Biochemist: The target is a cupin type-2 domain-containing protein from Micromonospora, and the binder is a 78-residue minibinder.

Target sequence: MQSTNPATTSGVATFDHWYDFTEGGPVHRALLPFPSTAPAPFEVARWSVAPNTSNDLDVHRSREVWIIVSGTGTLTFADQTGVLRAGDVAAFDSRVPHQIRNDGPDPLVAISVYWLQADD

Starting binder: SEEEEEDKELKEELKELLKKLPEIIAKEKGIEPSYNIDKLVERIADAIMEMFKDEDKSVLKTFIKGLKKALEILEKQQ

A model of the two together, with the target as the first chain:
Amino acid sequence: MQSTNPATTSGVATFDHWYDFTEGGPVHRALLPFPSTAPAPFEVARWSVAPNTSNDLDVHRSREVWIIVSGTGTLTFADQTGVLRAGDVAAFDSRVPHQIRNDGPDPLVAISVYWLQADD
Amino acid sequence: SEEEEEDKELKEELKELLKKLPEIIAKEKGIEPSYNIDKLVERIADAIMEMFKDEDKSVLKTFIKGLKKALEILEKQQ
């Protein structure tokens, strides 16, 4: 899920609304912006994957946790696969490749929390 | 009302869970938590409550249950 966070790179919007970010594809994403004067130790995003689609394979330095809110998906991480349903969680270490496919009839909706690991 | 009271209870539960994240992350980084999290957690909780305001309460409860699982996983890795 983690790509460049527009709110992080462009400054800070207020906290009173989710910042919607759509990259033009089967994934809709909304970021929770933080003020530049009070940076948070982690970032939060809401995202969804349309029925019968997949997100892009993602690899990044951040650690990330996915919490599935509704729908189902088939997660591929490293060389493993597994099904995630509402209430399920996936936790990814830094630089572990991950991708999820939605073969179901409903949107797959998730919230992710991500942060840089102390490895520098 | 009963619905307003339930929202307050769910928000308080959400806030208690969210407060654990900065501590876990600080331990991962090998630093002391120095961040004043009360205002941050309040803002994040408000945004999450707002995100689910038009959904059946079961959706928010599912998220809170997932967050509990996520925290348990991260804590065991400590």
């Amino acid at each position: 899920m983690q790509s460049t966070n527009p709110a992080t790179t462009s400054g800070v919007a207020t906290f009173d609304h989710w910042y919607d970010f759509t990259e033009g594809g089967p994934v809709h994403r909304a970021l929770l912006p933080f003020p530049s004067t009070a940076p948070a130790p982690f970032e939060v995003a809401r995202w969804s994957v349309a029925p019968n689609t997949s997100n892009d394979l993602d690899v990044h330095r951040s650690r990330e946790v996915w919490i599935i809110v509704s729908g189902t998906g088939t997660l591929t991480f490293a060389d493993q696969t597994g099904v995630l349903r509402a209430g399920d969680v996936a936790a990814f270490d830094s630089r572990v490749p991950h991708q999820i496919r939605n073969d179901g009839p409903d949107p797959l909706v998730a919230i992710s929390v991500y942060w840089l690991q102390a490895d520098d | 009302s009963e619905e307003e009271e339930e929202d307050k209870e769910l928000k308080e539960e959400l806030k208690e869970l969210l407060k654990k994240l900065p501590e876990i992350i600080a331990k991962e980084k090998g630093i002391e938590p120095s961040y004043n999290i009360d205002k941050l957690v309040e803002r994040i909780a408000d945004a999450i409550m707002e995100m689910f305001k038009d959904e059946d309460k079961s959706v928010l409860k599912t998220f809170i249950k997932g967050l509990k699982k996520a925290l348990e996983i991260l804590e065991k890795q400590q």

How does it sit?

Structural biologist: The binder has three helices and no reliable placement on the target, so its contacts cannot be assigned. Every structure and effect on binding here is computed, not measured. Each variant is compared with the baseline, the best design so far.

Biochemist: What happens with Leu21→Gln in binder helix 1 and Met51→Ala in helix 2?

Structural biologist: The variant is a poorer predicted binder. It also lacks a dependable pose, so contacts cannot explain why.

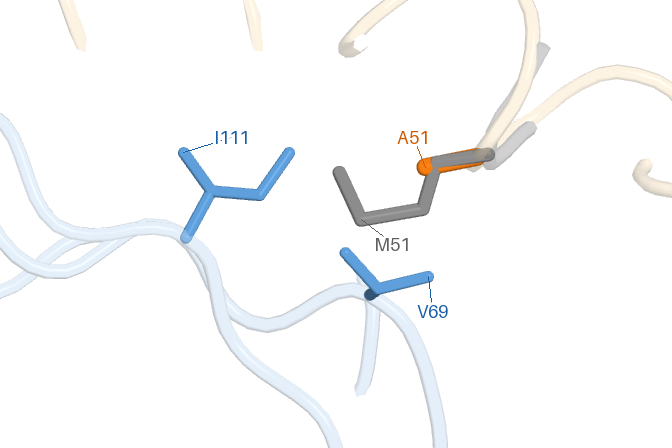
Met51→Ala near target Val69 and Ile111, with the old binder overlaid on the new pose; close-ups show old side chains gray, new ones orange and target residues blue. The close-ups each come from a single predicted structure, whose polar contacts are dashed; the text goes by what most predictions agree on, which may be fewer bonds.

Biochemist: And Phe63→Tyr with Lys69→His, both in helix 3?

Structural biologist: The modelled interaction gets weaker. With placement still uncertain, neither the added hydroxyl nor the histidine ring has an identifiable partner.

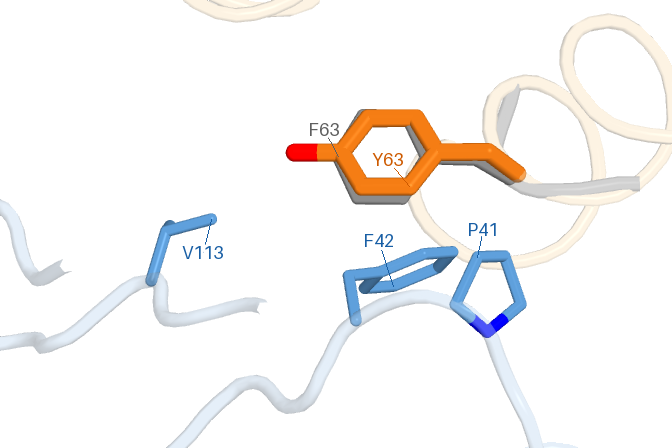
Phe63→Tyr near target Pro41, Phe42 and Val113, with the old binder overlaid on the new pose.

Biochemist: What about Ala47→Val in helix 2 with Lys69→Tyr?

Structural biologist: This variant is predicted to bind worse. Both changes add bulk, but there is no trustworthy interface in which to judge their fit.

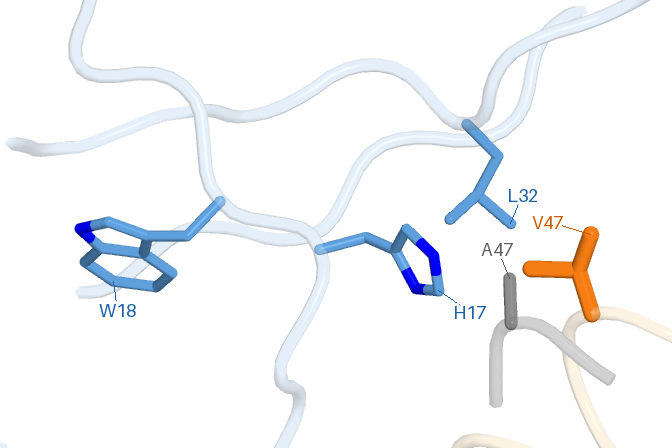
Ala47→Val with target His17, Trp18 and Leu32.

Biochemist: Suppose Leu21→Ile comes with Leu67→Lys in helix 3?

Structural biologist: Predicted binding is weaker. One side chain branches closer to the backbone and the other gains a charge, while the pose stays unresolved.

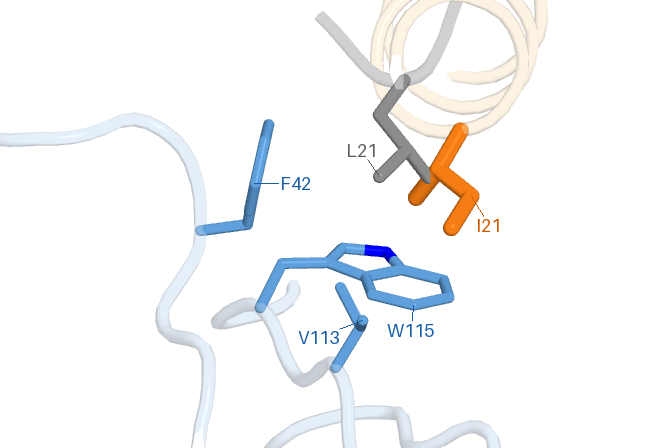
Leu21→Ile with target Phe42, Val113 and Trp115.

Biochemist: How does Phe52→His in helix 2 fare with Lys69→Asn?

Structural biologist: It makes a poorer predicted binder, again with no settled position to reveal a cause.

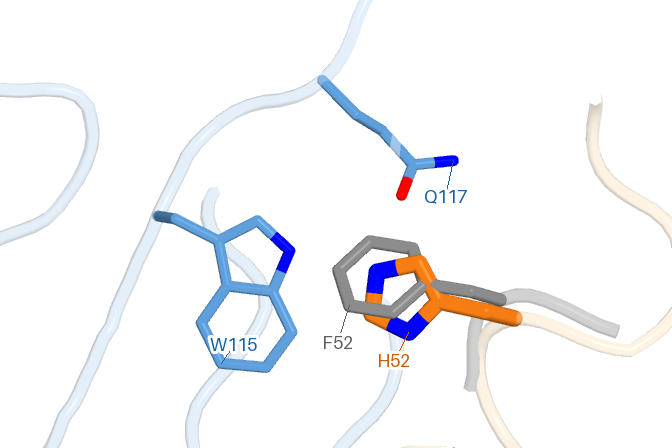
Phe52→His near target Trp115 and Gln117, with the old binder overlaid on the new pose.

Biochemist: And Arg43→Gln in helix 2 with Leu67→Arg?

Structural biologist: The variant is predicted to bind more weakly. A positive charge effectively moves between helices, without producing a credible pose. The starting design remains the baseline.

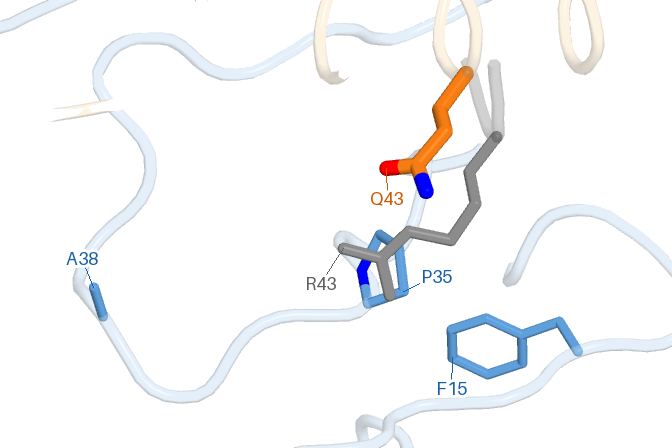
Arg43→Gln with target Phe15, Pro35 and Ala38.

Biochemist: What about Glu28→Asp in helix 1 and Leu40→Asn in helix 2?

Structural biologist: This is a better predicted binder, and a defined pose appears. Binder Asp28 forms a salt bridge with target Arg63 and hydrogen bonds to target Trp115 and Gln117. Binder Asn40 rests against target Ala38. The shorter acid may hold its charge where those polar groups meet, though either change could be responsible. Both enter the baseline.

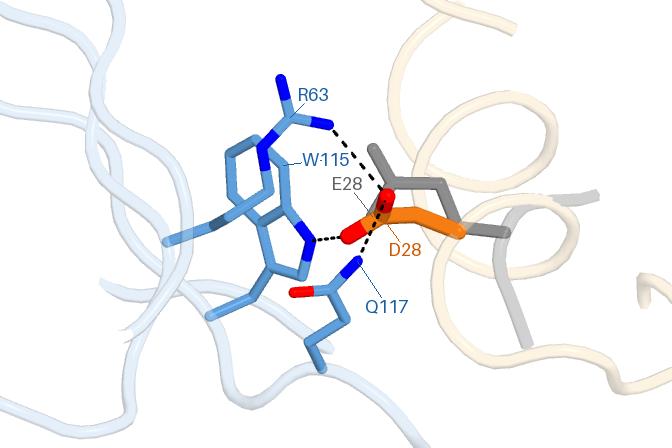
Glu28→Asp with target Arg63, Trp115 and Gln117.

Biochemist: Now take Ile73→Arg and Gln77→Glu in helix 3. Binder Ile73 lies against target Val89, and Gln77 hydrogen bonds to target Arg63.

Structural biologist: The modelled interaction gets much weaker, and the pose becomes unreliable. Glutamate might seem a natural partner for arginine, but its companion change puts a charge at a hydrophobic contact. That could be the cost, although the two effects cannot be separated.

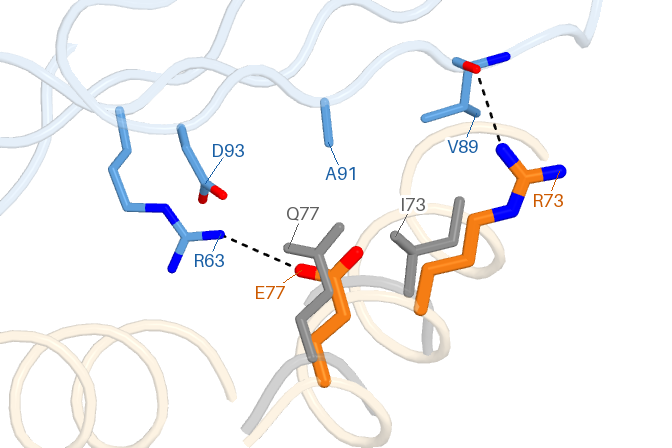
Ile73→Arg and Gln77→Glu with target Arg63, Val89, Ala91 and Asp93.

Biochemist: What of Lys29→Gln in helix 1 and Leu67→Phe? The old residues touch target Leu116 and Ile67, respectively.

Structural biologist: The variant is predicted to bind more tightly. Binder Gln29 hydrogen bonds to the backbone of target Leu116, and Phe67 keeps the contact with target Ile67, though binder Ile37 loses target Phe42. The added hydrogen bond or the larger hydrophobic surface may account for the gain. Both changes carry forward.

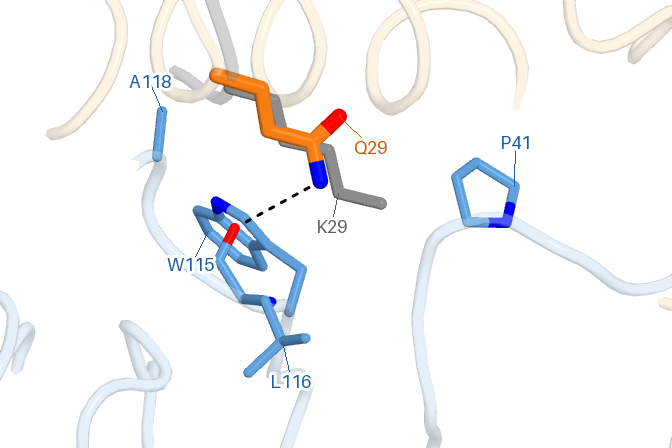
Lys29→Gln with target Pro41, Trp115, Leu116 and Ala118.

Biochemist: And Glu55→Arg, in a binder loop, with Lys69→Arg? Glu55 makes a salt bridge with target Arg46. Lys69 hydrogen bonds to the backbone of target Gly87 and leans on target Val89.

Structural biologist: Predicted binding is far worse. Binder Arg55 only grazes target Ser70, and Arg69 scarcely reaches target Val89, while binder Phe52 picks up target Val69. Reversing a charge beside an arginine and losing a backbone hydrogen bond are both plausible causes.

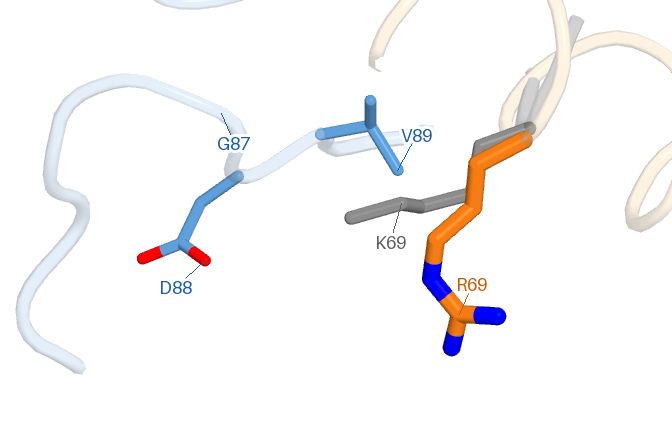
Lys69→Arg with target Gly87, Asp88 and Val89.

Biochemist: How about Leu21→Ile with Phe67→Ile? Binder Leu21 meets target Phe42, and Phe67 meets target Ile67.

Structural biologist: That gives a much poorer predicted binder, with no dependable placement. Both positions stay hydrophobic, so shape probably matters. Isoleucine's branch near the backbone may suit these helical sites less well.

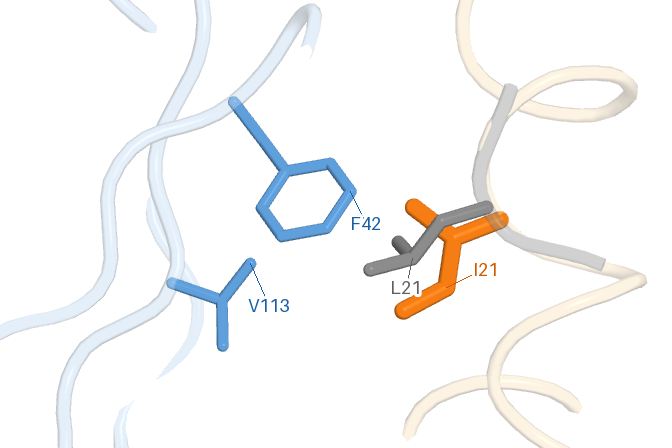
Leu21→Ile with target Phe42 and Val113.

Biochemist: What happens with Met51→Arg and Phe63→Ala? Binder Met51 touches target Phe15 and Arg46, while Phe63 covers target Ile67, Val69 and Ile111.

Structural biologist: The variant is predicted to bind far more weakly, and its pose is uncertain. Alanine probably leaves that hydrophobic patch uncovered, and the new arginine may be repelled by target Arg46.

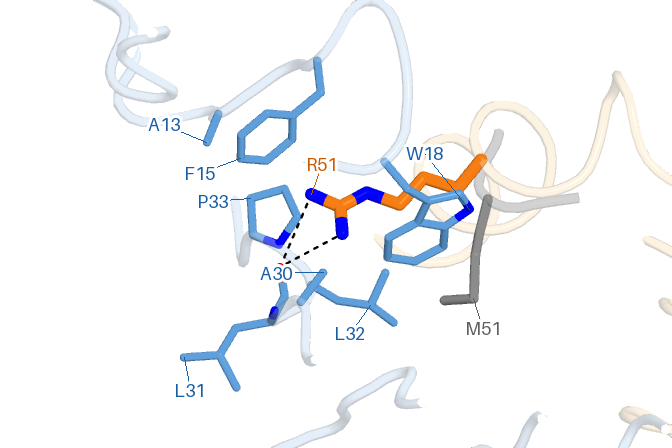
Met51→Arg with target Phe15, Trp18, Leu32 and neighbouring residues.

Biochemist: And Val59→Phe in helix 3 with Lys69→Phe? Binder Val59 sits against target Val69, and Lys69 still engages target Gly87 and Val89.

Structural biologist: The modelled interaction weakens sharply, leaving no reliable pose. A ring at binder position 59 may crowd the interface, and one at 69 cannot supply lysine's side-chain hydrogen bond.

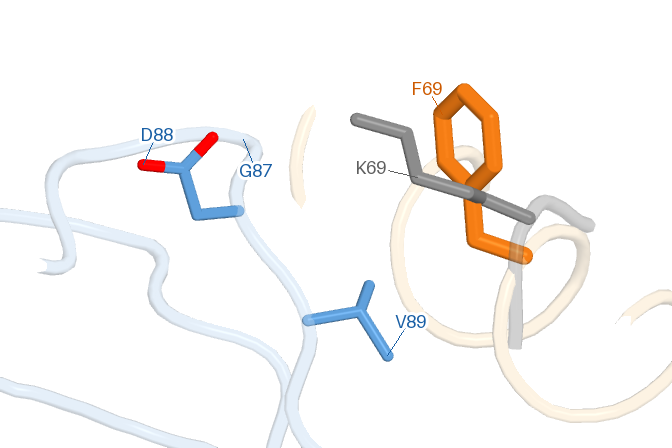
Lys69→Phe near target Gly87, Asp88 and Val89, with the variant overlaid on the earlier design's pose.

Biochemist: Consider Leu18→Phe in helix 1 and Leu74→Ile in helix 3. Binder Leu18 just brushes target Phe42, and Leu74 contacts target Val65 and Trp115.

Structural biologist: This variant is predicted to bind much worse. Yet binder Phe18 packs against target Phe42 and Val44, and Ile74 keeps leucine's partners. Binder Arg43 gains target Gly11, while Phe67 loses target Ile67. That loss may matter, but the contacts do not readily explain so large a drop.

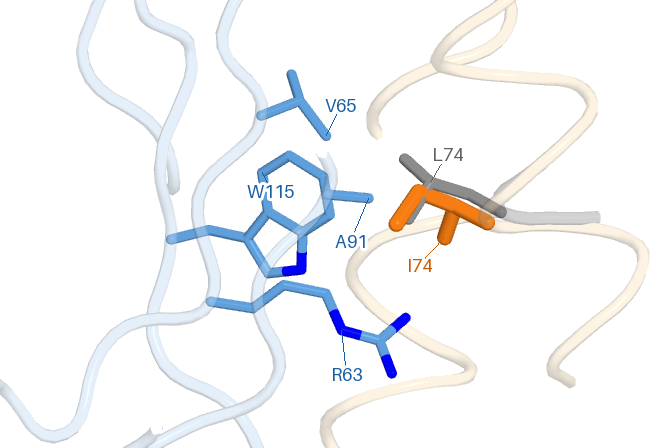
Leu74→Ile with target Arg63, Val65, Ala91 and Trp115.

Biochemist: What about Asp28→Glu with Phe52→Tyr? Binder Asp28 has its salt bridge to target Arg63 and hydrogen bonds to target Trp115 and Gln117. Phe52 rests on target Ile111.

Structural biologist: It is a far poorer predicted binder and cannot be placed reliably. The starting design also has Glu28 and no firm pose, which suggests that the acid's length matters. However, tyrosine's hydroxyl could also be unwelcome at a hydrophobic contact.

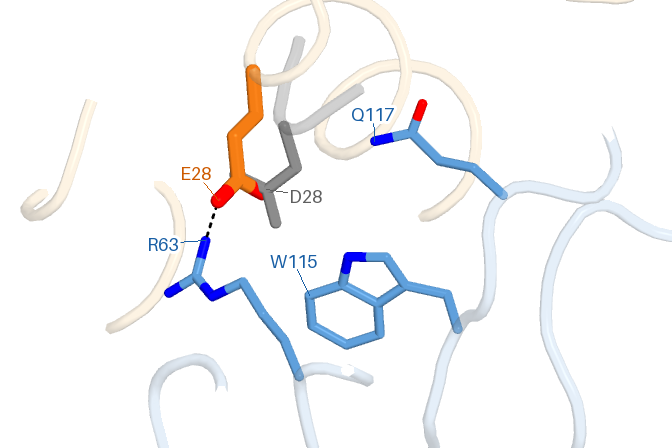
Asp28→Glu with target Arg63, Trp115 and Gln117.

Biochemist: And Met51→Ser with Gly66→Asn in helix 3? Binder Met51 contacts target Phe15 and Arg46, while Gly66 hardly touches target Ile67, Gly87 and Val89.

Structural biologist: The modelled interaction gets much stronger, and the pose shifts. Binder Ser51 lies against target Val69, while Asn66 hydrogen bonds to the backbone of target Gly87 and packs against Val89. Binder Leu21, Ile37 and Lys39 gain target Trp115, Phe42 and Ala38, respectively. Binder Phe52 leaves target Ile111, Val59 leaves target Val69, and Glu55 loses its salt bridge.

Asparagine may anchor helix 3 while serine makes room for the shift. Small size alone is not an established cause, since the earlier Ala51 variant is a poorer predicted binder in a different background. Both changes are kept.

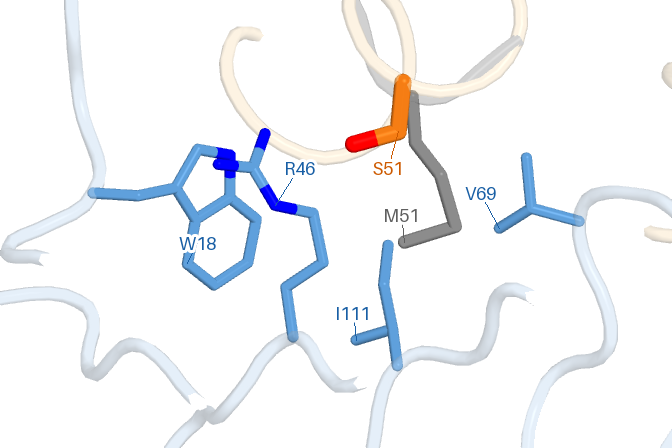
Met51→Ser near target Trp18, Arg46, Val69 and Ile111, with the old binder overlaid on the new pose.

Biochemist: Which design is best overall?

Structural biologist: That one, combining Glu28→Asp, Lys29→Gln, Leu40→Asn, Met51→Ser, Gly66→Asn and Leu67→Phe. It is predicted to bind far better than the start, with a confidently modelled interface.

Final binder: SEEEEEDKELKEELKELLKKLPEIIAKDQGIEPSYNIDKNVERIADAIMESFKDEDKSVLKTFIKNFKKALEILEKQQ

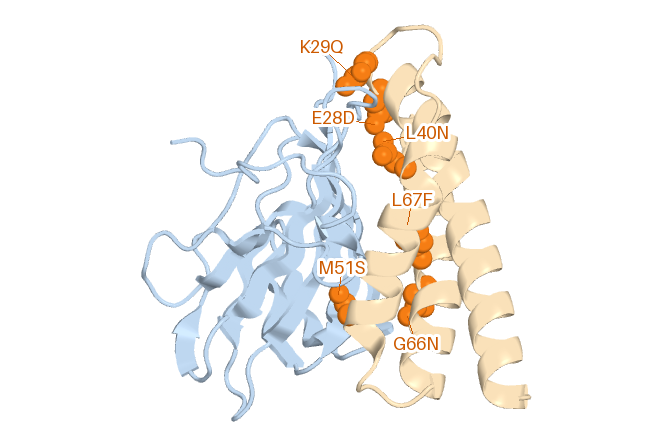
The final complex, with the target pale blue, the binder pale orange and side chains differing from the start as orange spheres.

Biochemist: So what does this target want from a binder?

Structural biologist: The predictions favor hydrophobic coverage of its strands and adjoining loop. Binder Phe52, Phe63 and Phe67 together cover target Val65, Ile67, Val69 and Val89. Binder Leu21, Ile25 and Leu74 meet target Trp115, while Tyr35, Ile37 and Ile44 gather around target Phe42.

Around that core, they favor well-placed polar groups: a short acid at binder position 28 for target Arg63 and Trp115, and neutral amides at 29, 40 and 66 for the backbone of target Leu116, Ala38 and Gly87. Small serine is favored at binder position 51, at least alongside Asn66.

Because every change comes paired, the cautions are inferences. The predictions argue against charges at binder positions 51, 67 and 73, isoleucine for Leu21 or Leu74, and shrinking or adding polarity to the rings at 52 and 63. They also favor keeping binder Lys69, although it has no target contact in the final pose.